Scientist: The target is a STAS domain-containing protein from Pseudomonadota.

Target sequence: MTQNEGNLRVIRQTNQNIVIMEGMLDHEFARSLVPLAEKLTPPIIFDASRVSLITAAGSRVLLAFYQHFGVKPVLLNASPNILDVLKLTGTINYITLANDQPSLLGSTAK

Starting minibinder sequence: MSDEEVDRIFERGRSSGTIQSLAYYAARAFLALVDDGESLHEAFRRAARAFRRKQRERHPGERRTDDELEDVLLAKLLEVARERA

The predicted pose of the binder on its target:
Amino acid sequence: MTQNEGNLRVIRQTNQNIVIMEGMLDHEFARSLVPLAEKLTPPIIFDASRVSLITAAGSRVLLAFYQHFGVKPVLLNASPNILDVLKLTGTINYITLANDQPSLLGSTAK
Amino acid sequence: MSDEEVDRIFERGRSSGTIQSLAYYAARAFLALVDDGESLHEAFRRAARAFRRKQRERHPGERRTDDELEDVLLAKLLEVARERA
């Protein structure tokens, strides 16, 4: 049975790893991200363009990537409701936000 | 803000046994911690911990995980925060 409120696809490139997320980044989906910390190396870009919702567990997983690697993951194309969650959980201070330019690391998106 | 002050917020809602009522008072605790100068991360962590503890104390049969309980609190916080915006 596929109980997915979200889908995950990883694109491994020479200079970066892109994790494309779709649906709801809920606690079950967030658990699917955990093994990637053992498989991927920074820089890691989480593409949230198709993410409709993020939970506390999702927020915590993004923070855990920072704690594990010592490098802020990039969160690409996060909607305002996702940003609200990241602010309320305090996770926003441990990620780099960007829009539509995955090759731009550490930039402030406009 | 002391842990006693946080717990006192939950005491105001003890007549209701629902998880939604408890989440509301946990959201109030979060806001009080932020107003008192806690970082958002620490305020959320402390409020979530108190919420999980109180929920399990009042409902020993609670089967939701810590993550699932935090999601209930987060949903309530979003409601409260958007009403204040």
């Amino acid at each position: 049975m596929t109980q997915n409120e979200g889908n995950l696809r990883v694109i491994r490139q020479t200079n970066q790893n892109i994790v494309i997320m779709e649906g709801m980044l809920d606690h079950e989906f967030a658990r699917s991200l955990v093994p990637l910390a053992e498989k991927l190396t920074p820089p890691i870009i989480f593409d949230a363009s198709r993410v409709s919702l993020i939970t506390a567990a999702g927020s915590r997983v993004l923070l855990a990537f920072y704690q594990h690697f010592g490098v802020k993951p990039v969160l690409l194309n996060a909607s305002p409701n996702i940003l609200d969650v990241l602010k309320l959980t305090g996770t926003i201070n441990y990620i780099t936000l960007a829009n539509d330019q995955p090759s731009l690391l550490g930039s402030t998106a406009k | 803000m002391s842990d006693e002050e946080v717990d006192r917020i939950f005491e105001r809602g003890r007549s209701s046994g629902t998880i939604q009522s408890l989440a509301y008072y946990a959201a109030r605790a979060f806001l009080a911690l932020v107003d008192d100068g806690e970082s958002l991360h620490e305020a959320f962590r402390r409020a979530a911990r108190a919420f999980r503890r109180k929920q399990r104390e009042r409902h020993p049969g609670e089967r939701r995980t810590d993550d699932e309980l935090e999601d209930v609190l987060l949903a309530k916080l979003l409601e409260v925060a958007r009403e204040r915006a």

Colleague: Every structure and binding outcome here is computed, and none is measured.

Scientist: With binder edits Asp67 to Asn and Glu70 to Asp, is binding tighter or looser than at the start?

Colleague: It is predicted to be looser, so the start remains the working design. Both original residues, on helix 4, form salt bridges with target Arg60. Asp70 keeps its bridge, while neutral Asn67 hydrogen-bonds to Arg60 and rests against target His27. The lost charge is a plausible cause, though the edits come together.

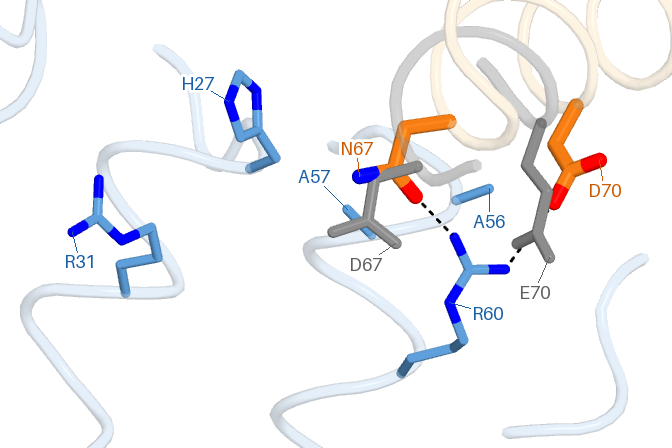
Binder edits Asp67 to Asn and Glu70 to Asp, old side chains gray and new ones orange, with target residues including His27 and Arg60 in blue. In every panel, a dashed line is a polar contact in that particular model; only those that persist from model to model count as bonds in the text.

Scientist: Does Gln55 to Trp weaken binding?

Colleague: No, predicted binding looks unaffected. Neither side chain at this helix 3 position makes lasting contact with the target, so the large ring apparently adds nothing. The edit is not kept.

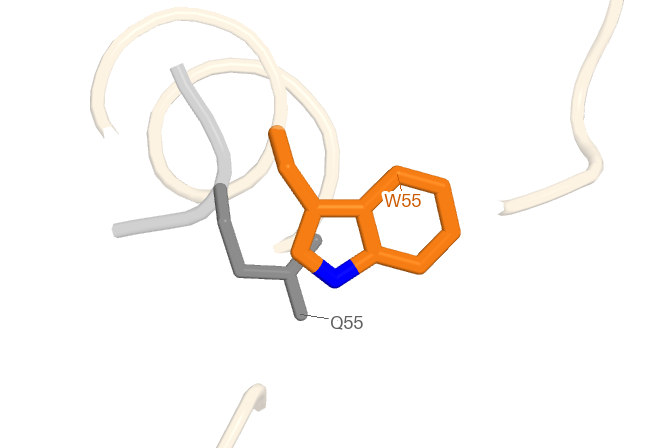
Binder Gln55 to Trp, with no target residue close enough to draw.

Scientist: True or false: with Asp71 to Thr and Leu78 to Phe, the binder falls behind the working design.

Colleague: True, it is predicted to bind far less well. On helix 4, Asp71 sits against target Thr55 and hydrogen-bonds to the Ala56 backbone, while Leu78 nestles against target Asp84, Val85 and Leu88. The variant cannot be placed reliably. Threonine may not reach, or phenylalanine may crowd its neighbours.

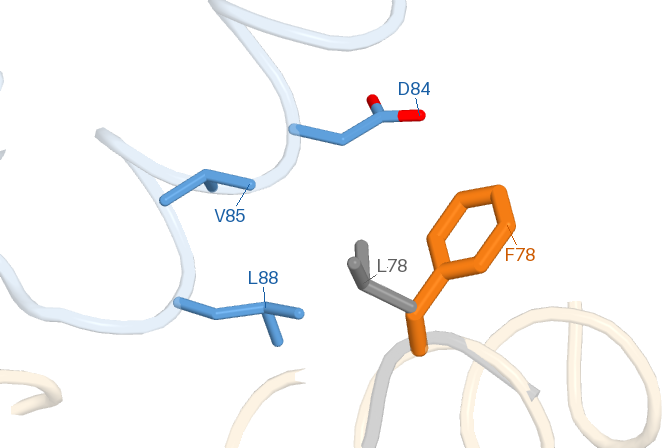
Binder Leu78 to Phe, overlaid on the earlier pose, with target Asp84, Val85 and Leu88.

Scientist: Does Asp67 to Trp undermine what the working design does well?

Colleague: Yes, it badly undermines predicted binding. A bulky neutral ring replaces the carboxylate paired with target Arg60, and the binder's position becomes uncertain. Both size and lost charge could contribute.

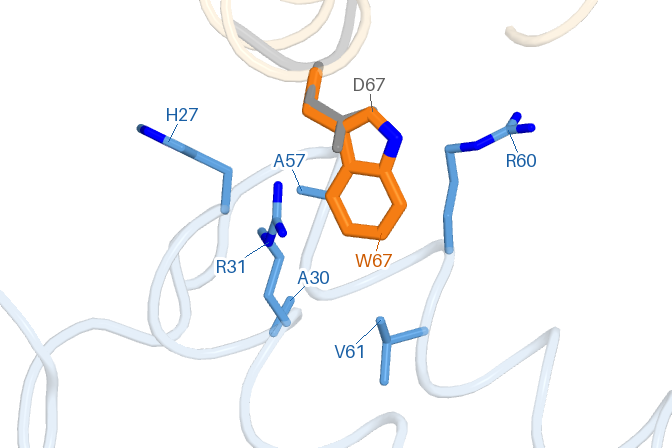
Binder Asp67 to Trp, with target residues including His27, Arg31 and Arg60.

Scientist: Does Arg82 to Lys weaken the interaction with the target?

Colleague: Yes, the modelled interaction weakens greatly. Arg82, on helix 4, forms a salt bridge with target Asp84, and the variant has no dependable placement. Lysine is still positive, so arginine's reach or hydrogen-bonding geometry may matter.

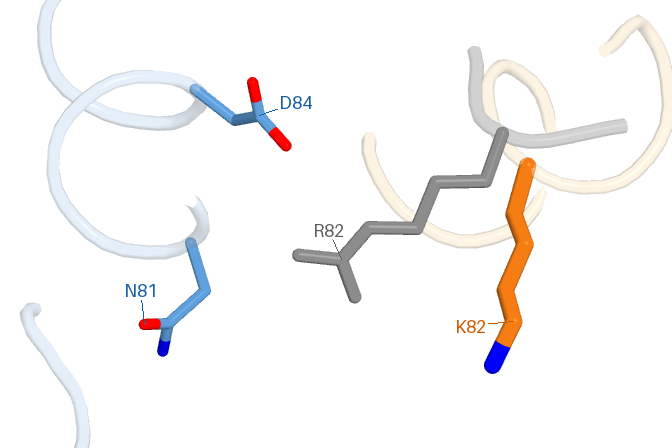
Binder Arg82 to Lys, overlaid on the earlier pose, with target Asn81 and Asp84.

Scientist: Do Arg14 to Leu and Glu38 to Ala make binding tighter or looser?

Colleague: Tighter, by prediction, and both enter the working design. Position 14 is in helix 1 and position 38 in a loop, and neither steadily touches the target before or after. Elsewhere, binder His41 gains contact with target Gly90. The effect may be indirect, and the contacts do not reveal which edit is responsible.

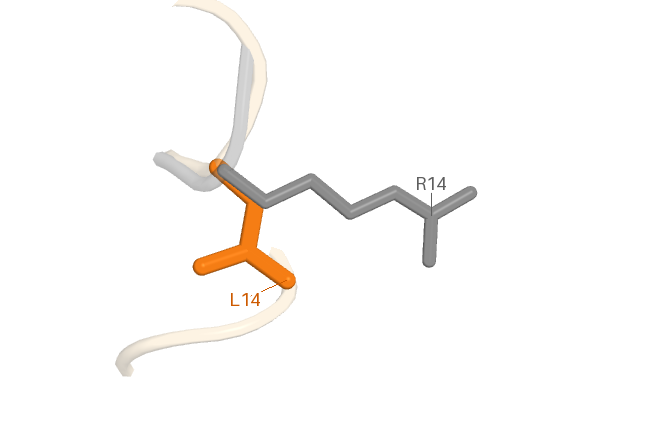
Binder Arg14 to Leu, with the old binder overlaid on the new pose and no target residue near enough to draw.

Scientist: Do Leu40 to Lys and Glu70 to Asp weaken binding?

Colleague: No, computed binding is about the same, and neither is kept. Position 40, on helix 3, only grazes target Lys87 through Gly90 either way. Asp70 loses glutamate's contact with target Ala56 but still pairs with Arg60, and binder Arg82 regains a bridge to target Asp84. A shorter acid seems tolerable here.

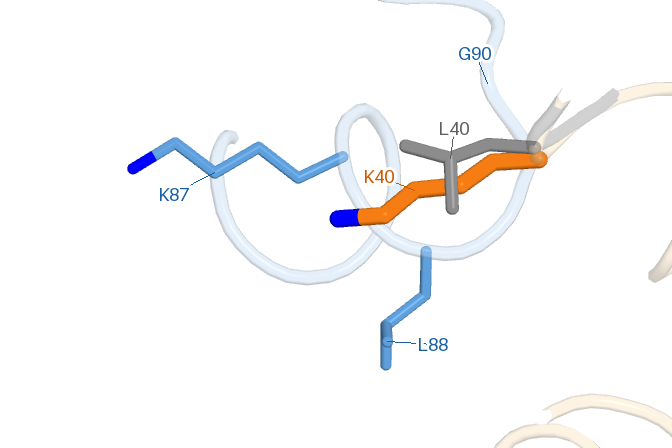
Binder Leu40 to Lys, with target Lys87, Leu88 and Gly90.

Scientist: True or false: with Leu31 to Phe and Leu40 to Ala, the binder no longer binds as well.

Colleague: False, it is predicted to bind far better, and both edits are carried forward. On helix 2, Phe31 brushes target Leu88, where Leu31 has no stable contact. Ala40 skims the same target stretch as Leu40. Such light contacts do not explain so large a gain, though the helices may settle together more favorably.

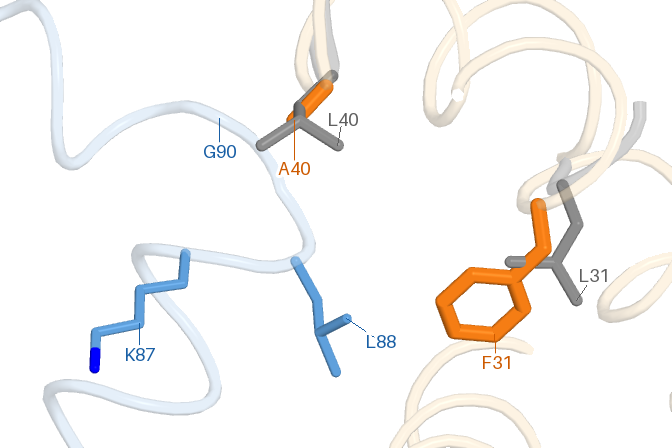
Binder Leu40 to Ala and Leu31 to Phe, with target Lys87, Leu88 and Gly90.

Scientist: Do Ala40 to Val and Leu78 to Met undermine the working design?

Colleague: Yes, predicted binding drops sharply. Ala40 lies at the interface edge and Leu78 against target Asp84 and Leu88, but the variant's contacts are uncertain. Branched valine suits helices less well, and flexible methionine may fit less snugly than leucine. Either could be responsible.

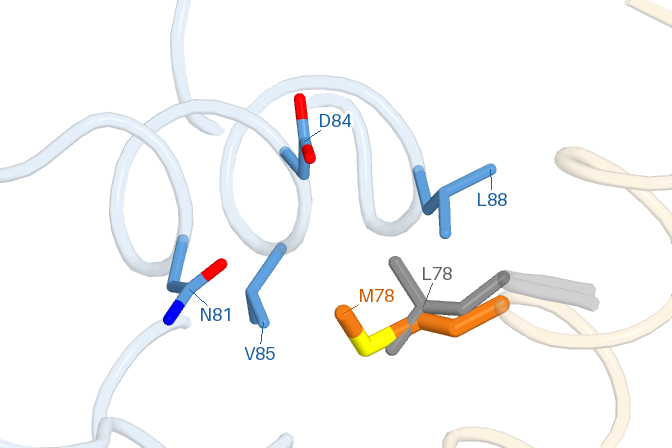
Binder Leu78 to Met, with target Asn81, Asp84, Val85 and Leu88.

Scientist: Do Phe30 to Leu and Asp71 to Ser weaken the interaction?

Colleague: Yes, the predicted interaction is much weaker. On helix 2, Leu30 loses the ring's contact with target Leu88. Ser71 loses the hydrogen bond to the target's Ala56 backbone and hardly reaches Thr55. Binder Leu74 also slips off target Ala56. Binder Phe31 settles against target Leu88, apparently without making up for the smaller side chains.

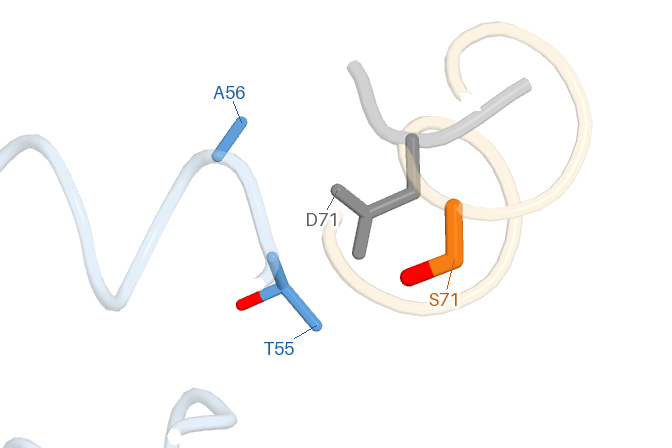
Binder Asp71 to Ser, with target Thr55 and Ala56.

Scientist: Does the Asp67 to Thr variant bind more tightly or more loosely?

Colleague: More loosely, in the prediction. Threonine leans on target His27 but gives up the salt bridge to Arg60. As a lone edit, it suggests that this packing is worth less than the charge pairing.

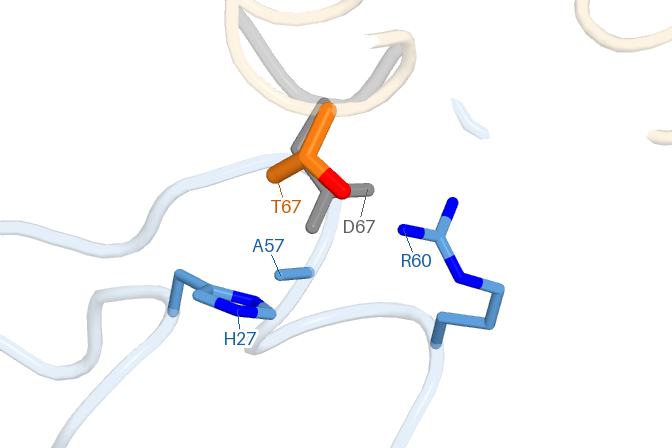
Binder Asp67 to Thr, with target His27, Ala57 and Arg60.

Scientist: Do Asp67 to Asn and Asp71 to Ser weaken binding?

Colleague: Yes, computed binding is far weaker. Asn67 exchanges the salt bridge with target Arg60 for a hydrogen bond. Ser71 only grazes target Thr55 and no longer bonds to the Ala56 backbone. Polarity alone seems insufficient to replace this pair of acids.

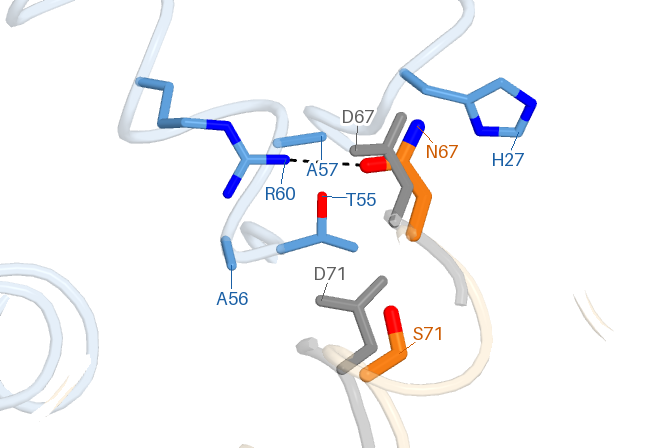
Binder Asp67 to Asn and Asp71 to Ser, with target residues including Thr55, Ala56 and Arg60.

Scientist: True or false: Asp67 to Thr with Leu77 to Phe binds less well than the working design.

Colleague: True, far less well by prediction. Thr67 again trades target Arg60 for His27, while position 77, on helix 4, stays in faint contact with target Leu88. Binder Asp71 also loses its hydrogen bond to target Ala56. The drop exceeds that for Thr67 alone, so the added ring may disturb how the helix sits.

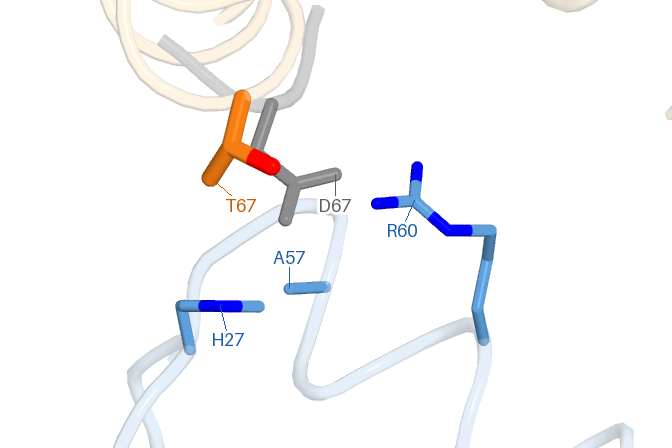
Binder Asp67 to Thr, with target His27, Ala57 and Arg60.

Scientist: Do His41 to Ser and Glu70 to Tyr undermine the existing fit?

Colleague: Yes, predicted binding suffers severely. In the working design, His41 on helix 3 meets target Gly90 and Tyr94, while Glu70 touches target Ala56 and pairs with Arg60. The variant yields no trustworthy arrangement, and the effects of removing the ring and replacing the acid cannot be separated.

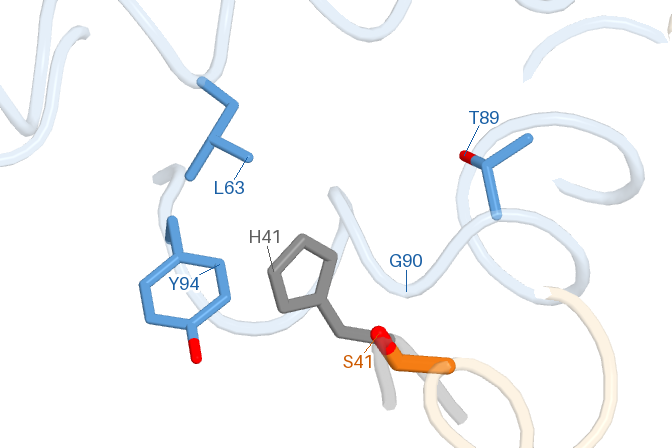
Binder His41 to Ser, with target Leu63, Thr89, Gly90 and Tyr94.

Scientist: Does Glu70 to Asn weaken the interaction?

Colleague: Yes, the modelled interaction is far weaker. Asparagine cannot reproduce glutamate's salt bridge with target Arg60, and the binder's placement becomes unreliable. Similarly sized aspartate is tolerated alongside Lys40, so charge probably matters more than length.

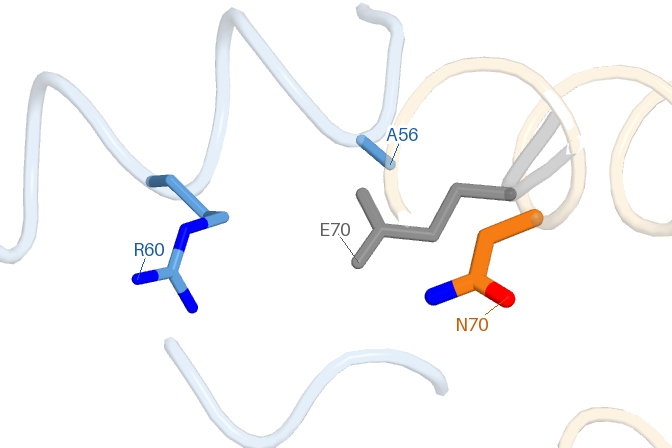
Binder Glu70 to Asn, with target Ala56 and Arg60.

Scientist: Is binding tighter or looser with Phe30 to Tyr?

Colleague: It is predicted to be tighter, and Tyr30 joins the working design. The ring still lies against target Leu88, and the new hydroxyl allows a hydrogen bond to that residue's backbone. Adding a polar contact while preserving the packing likely explains the gain.

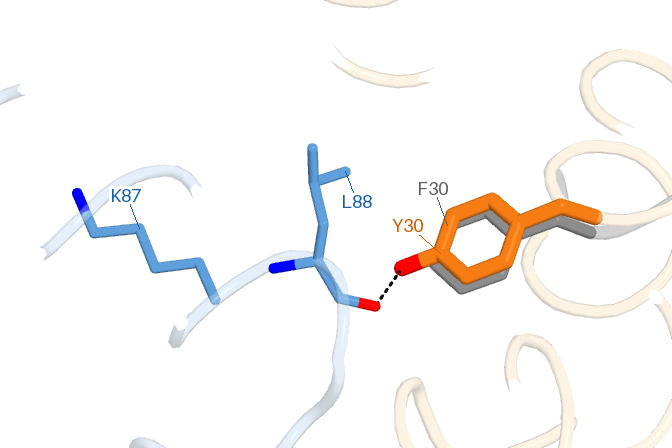
Binder Phe30 to Tyr, with target Lys87 and Leu88.

Scientist: Do Phe44 to Ala and Leu77 to Phe weaken binding?

Colleague: Yes, expected binding falls steeply. Phe44, on helix 3, presses against target Ala56 and Thr89, whereas alanine merely skims target Leu88 and Thr89. Phe77, like leucine, scarcely reaches target Leu88. Binder Phe31 gains packing there, but binder Asp71 loses its bond to the target backbone. Removing one ring may leave a hollow, and adding the other may shift helix 4.

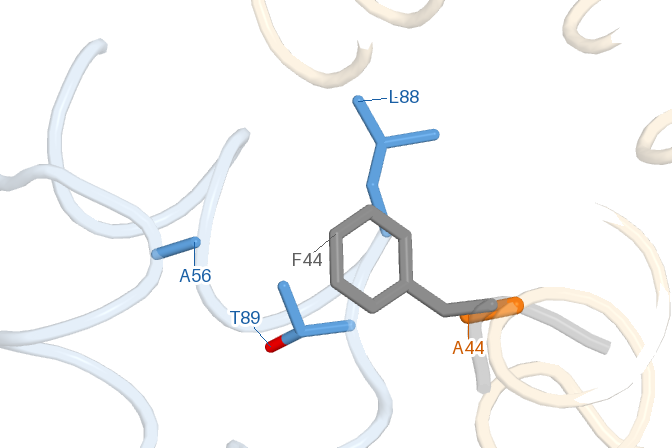
Binder Phe44 to Ala, with target Ala56, Leu88 and Thr89.

Scientist: True or false: with Asp67 to Arg and Glu70 to Arg, the binder no longer matches the working design.

Colleague: True, predicted binding is far poorer. The acids paired with target Arg60 both become positive, and no convincing bound arrangement emerges. Repulsion is a likely reason.

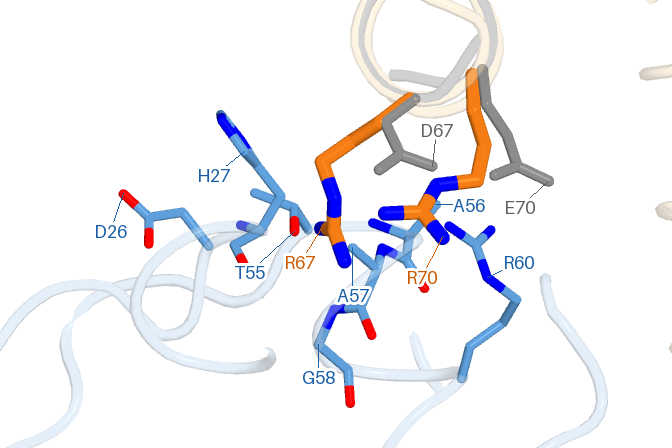
Binder Asp67 to Arg and Glu70 to Arg, overlaid on the earlier pose, with target residues including His27, Ala56 and Arg60.

Scientist: Do Leu77 to Arg and Leu78 to Met undermine what the working design does well?

Colleague: Yes, computed binding is much worse. Leu77 borders target Leu88, and Leu78 fits against target Asp84, Val85 and Leu88, but where their replacements sit is unclear. A charge beside this largely nonpolar patch could be costly, as could losing leucine's shape. Met78 never appears alone, so its share is unknown.

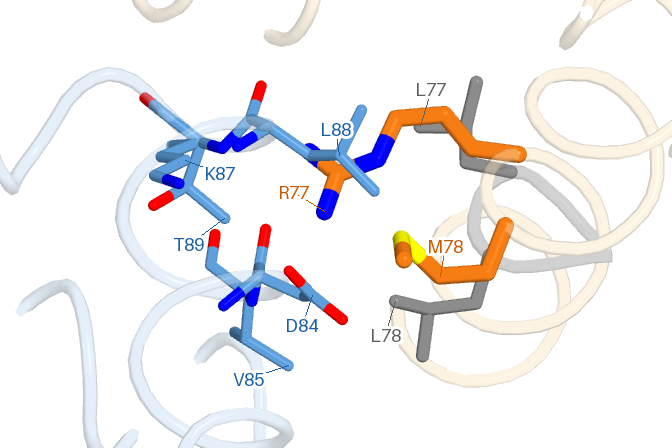
Binder Leu78 to Met and Leu77 to Arg, overlaid on the earlier pose, with target residues including Asp84, Val85 and Leu88.

Scientist: Which design comes out best overall?

Colleague: The one carrying Arg14 to Leu, Phe30 to Tyr, Leu31 to Phe, Glu38 to Ala and Leu40 to Ala. It is predicted to bind far better than the start, and its interface is modelled with confidence.

Final sequence: MSDEEVDRIFERGLSSGTIQSLAYYAARAYFALVDDGASAHEAFRRAARAFRRKQRERHPGERRTDDELEDVLLAKLLEVARERA

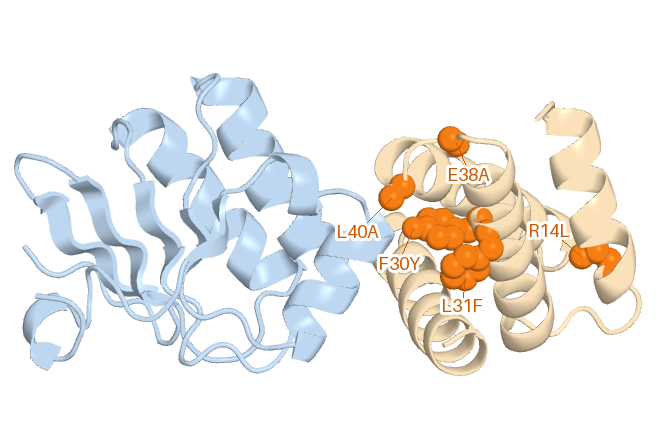
The final complex, with the target pale blue, the binder pale orange and side chains that differ from the start as orange spheres.

Scientist: What does this target want from a binder?

Colleague: The predictions favor a helix 4 with an acidic stretch followed by a nonpolar one. Acids at binder positions 67 and 70 pair with target Arg60, and binder Asp71 hydrogen-bonds to the target's Ala56 backbone. Binder Leu74 and Leu78 then cover target Thr55, Ala56, Asp84, Val85 and Leu88. Aromatic rings complete the interface, with binder Phe44 against target Ala56 and Thr89, and binder Tyr30 both packing and hydrogen-bonding at target Leu88.

Elsewhere on the binder, they favor Phe31 with Ala40 and Leu14 with Ala38, each supported only as a pair. They also prefer arginine to lysine at 82, although its salt bridge comes and goes. They argue against neutralizing or reversing the charges at 67 and 70. With less certainty, because those edits come in pairs, they disfavor shrinking binder residues 30, 41, 44 or 71 and replacing the leucines at 77 and 78.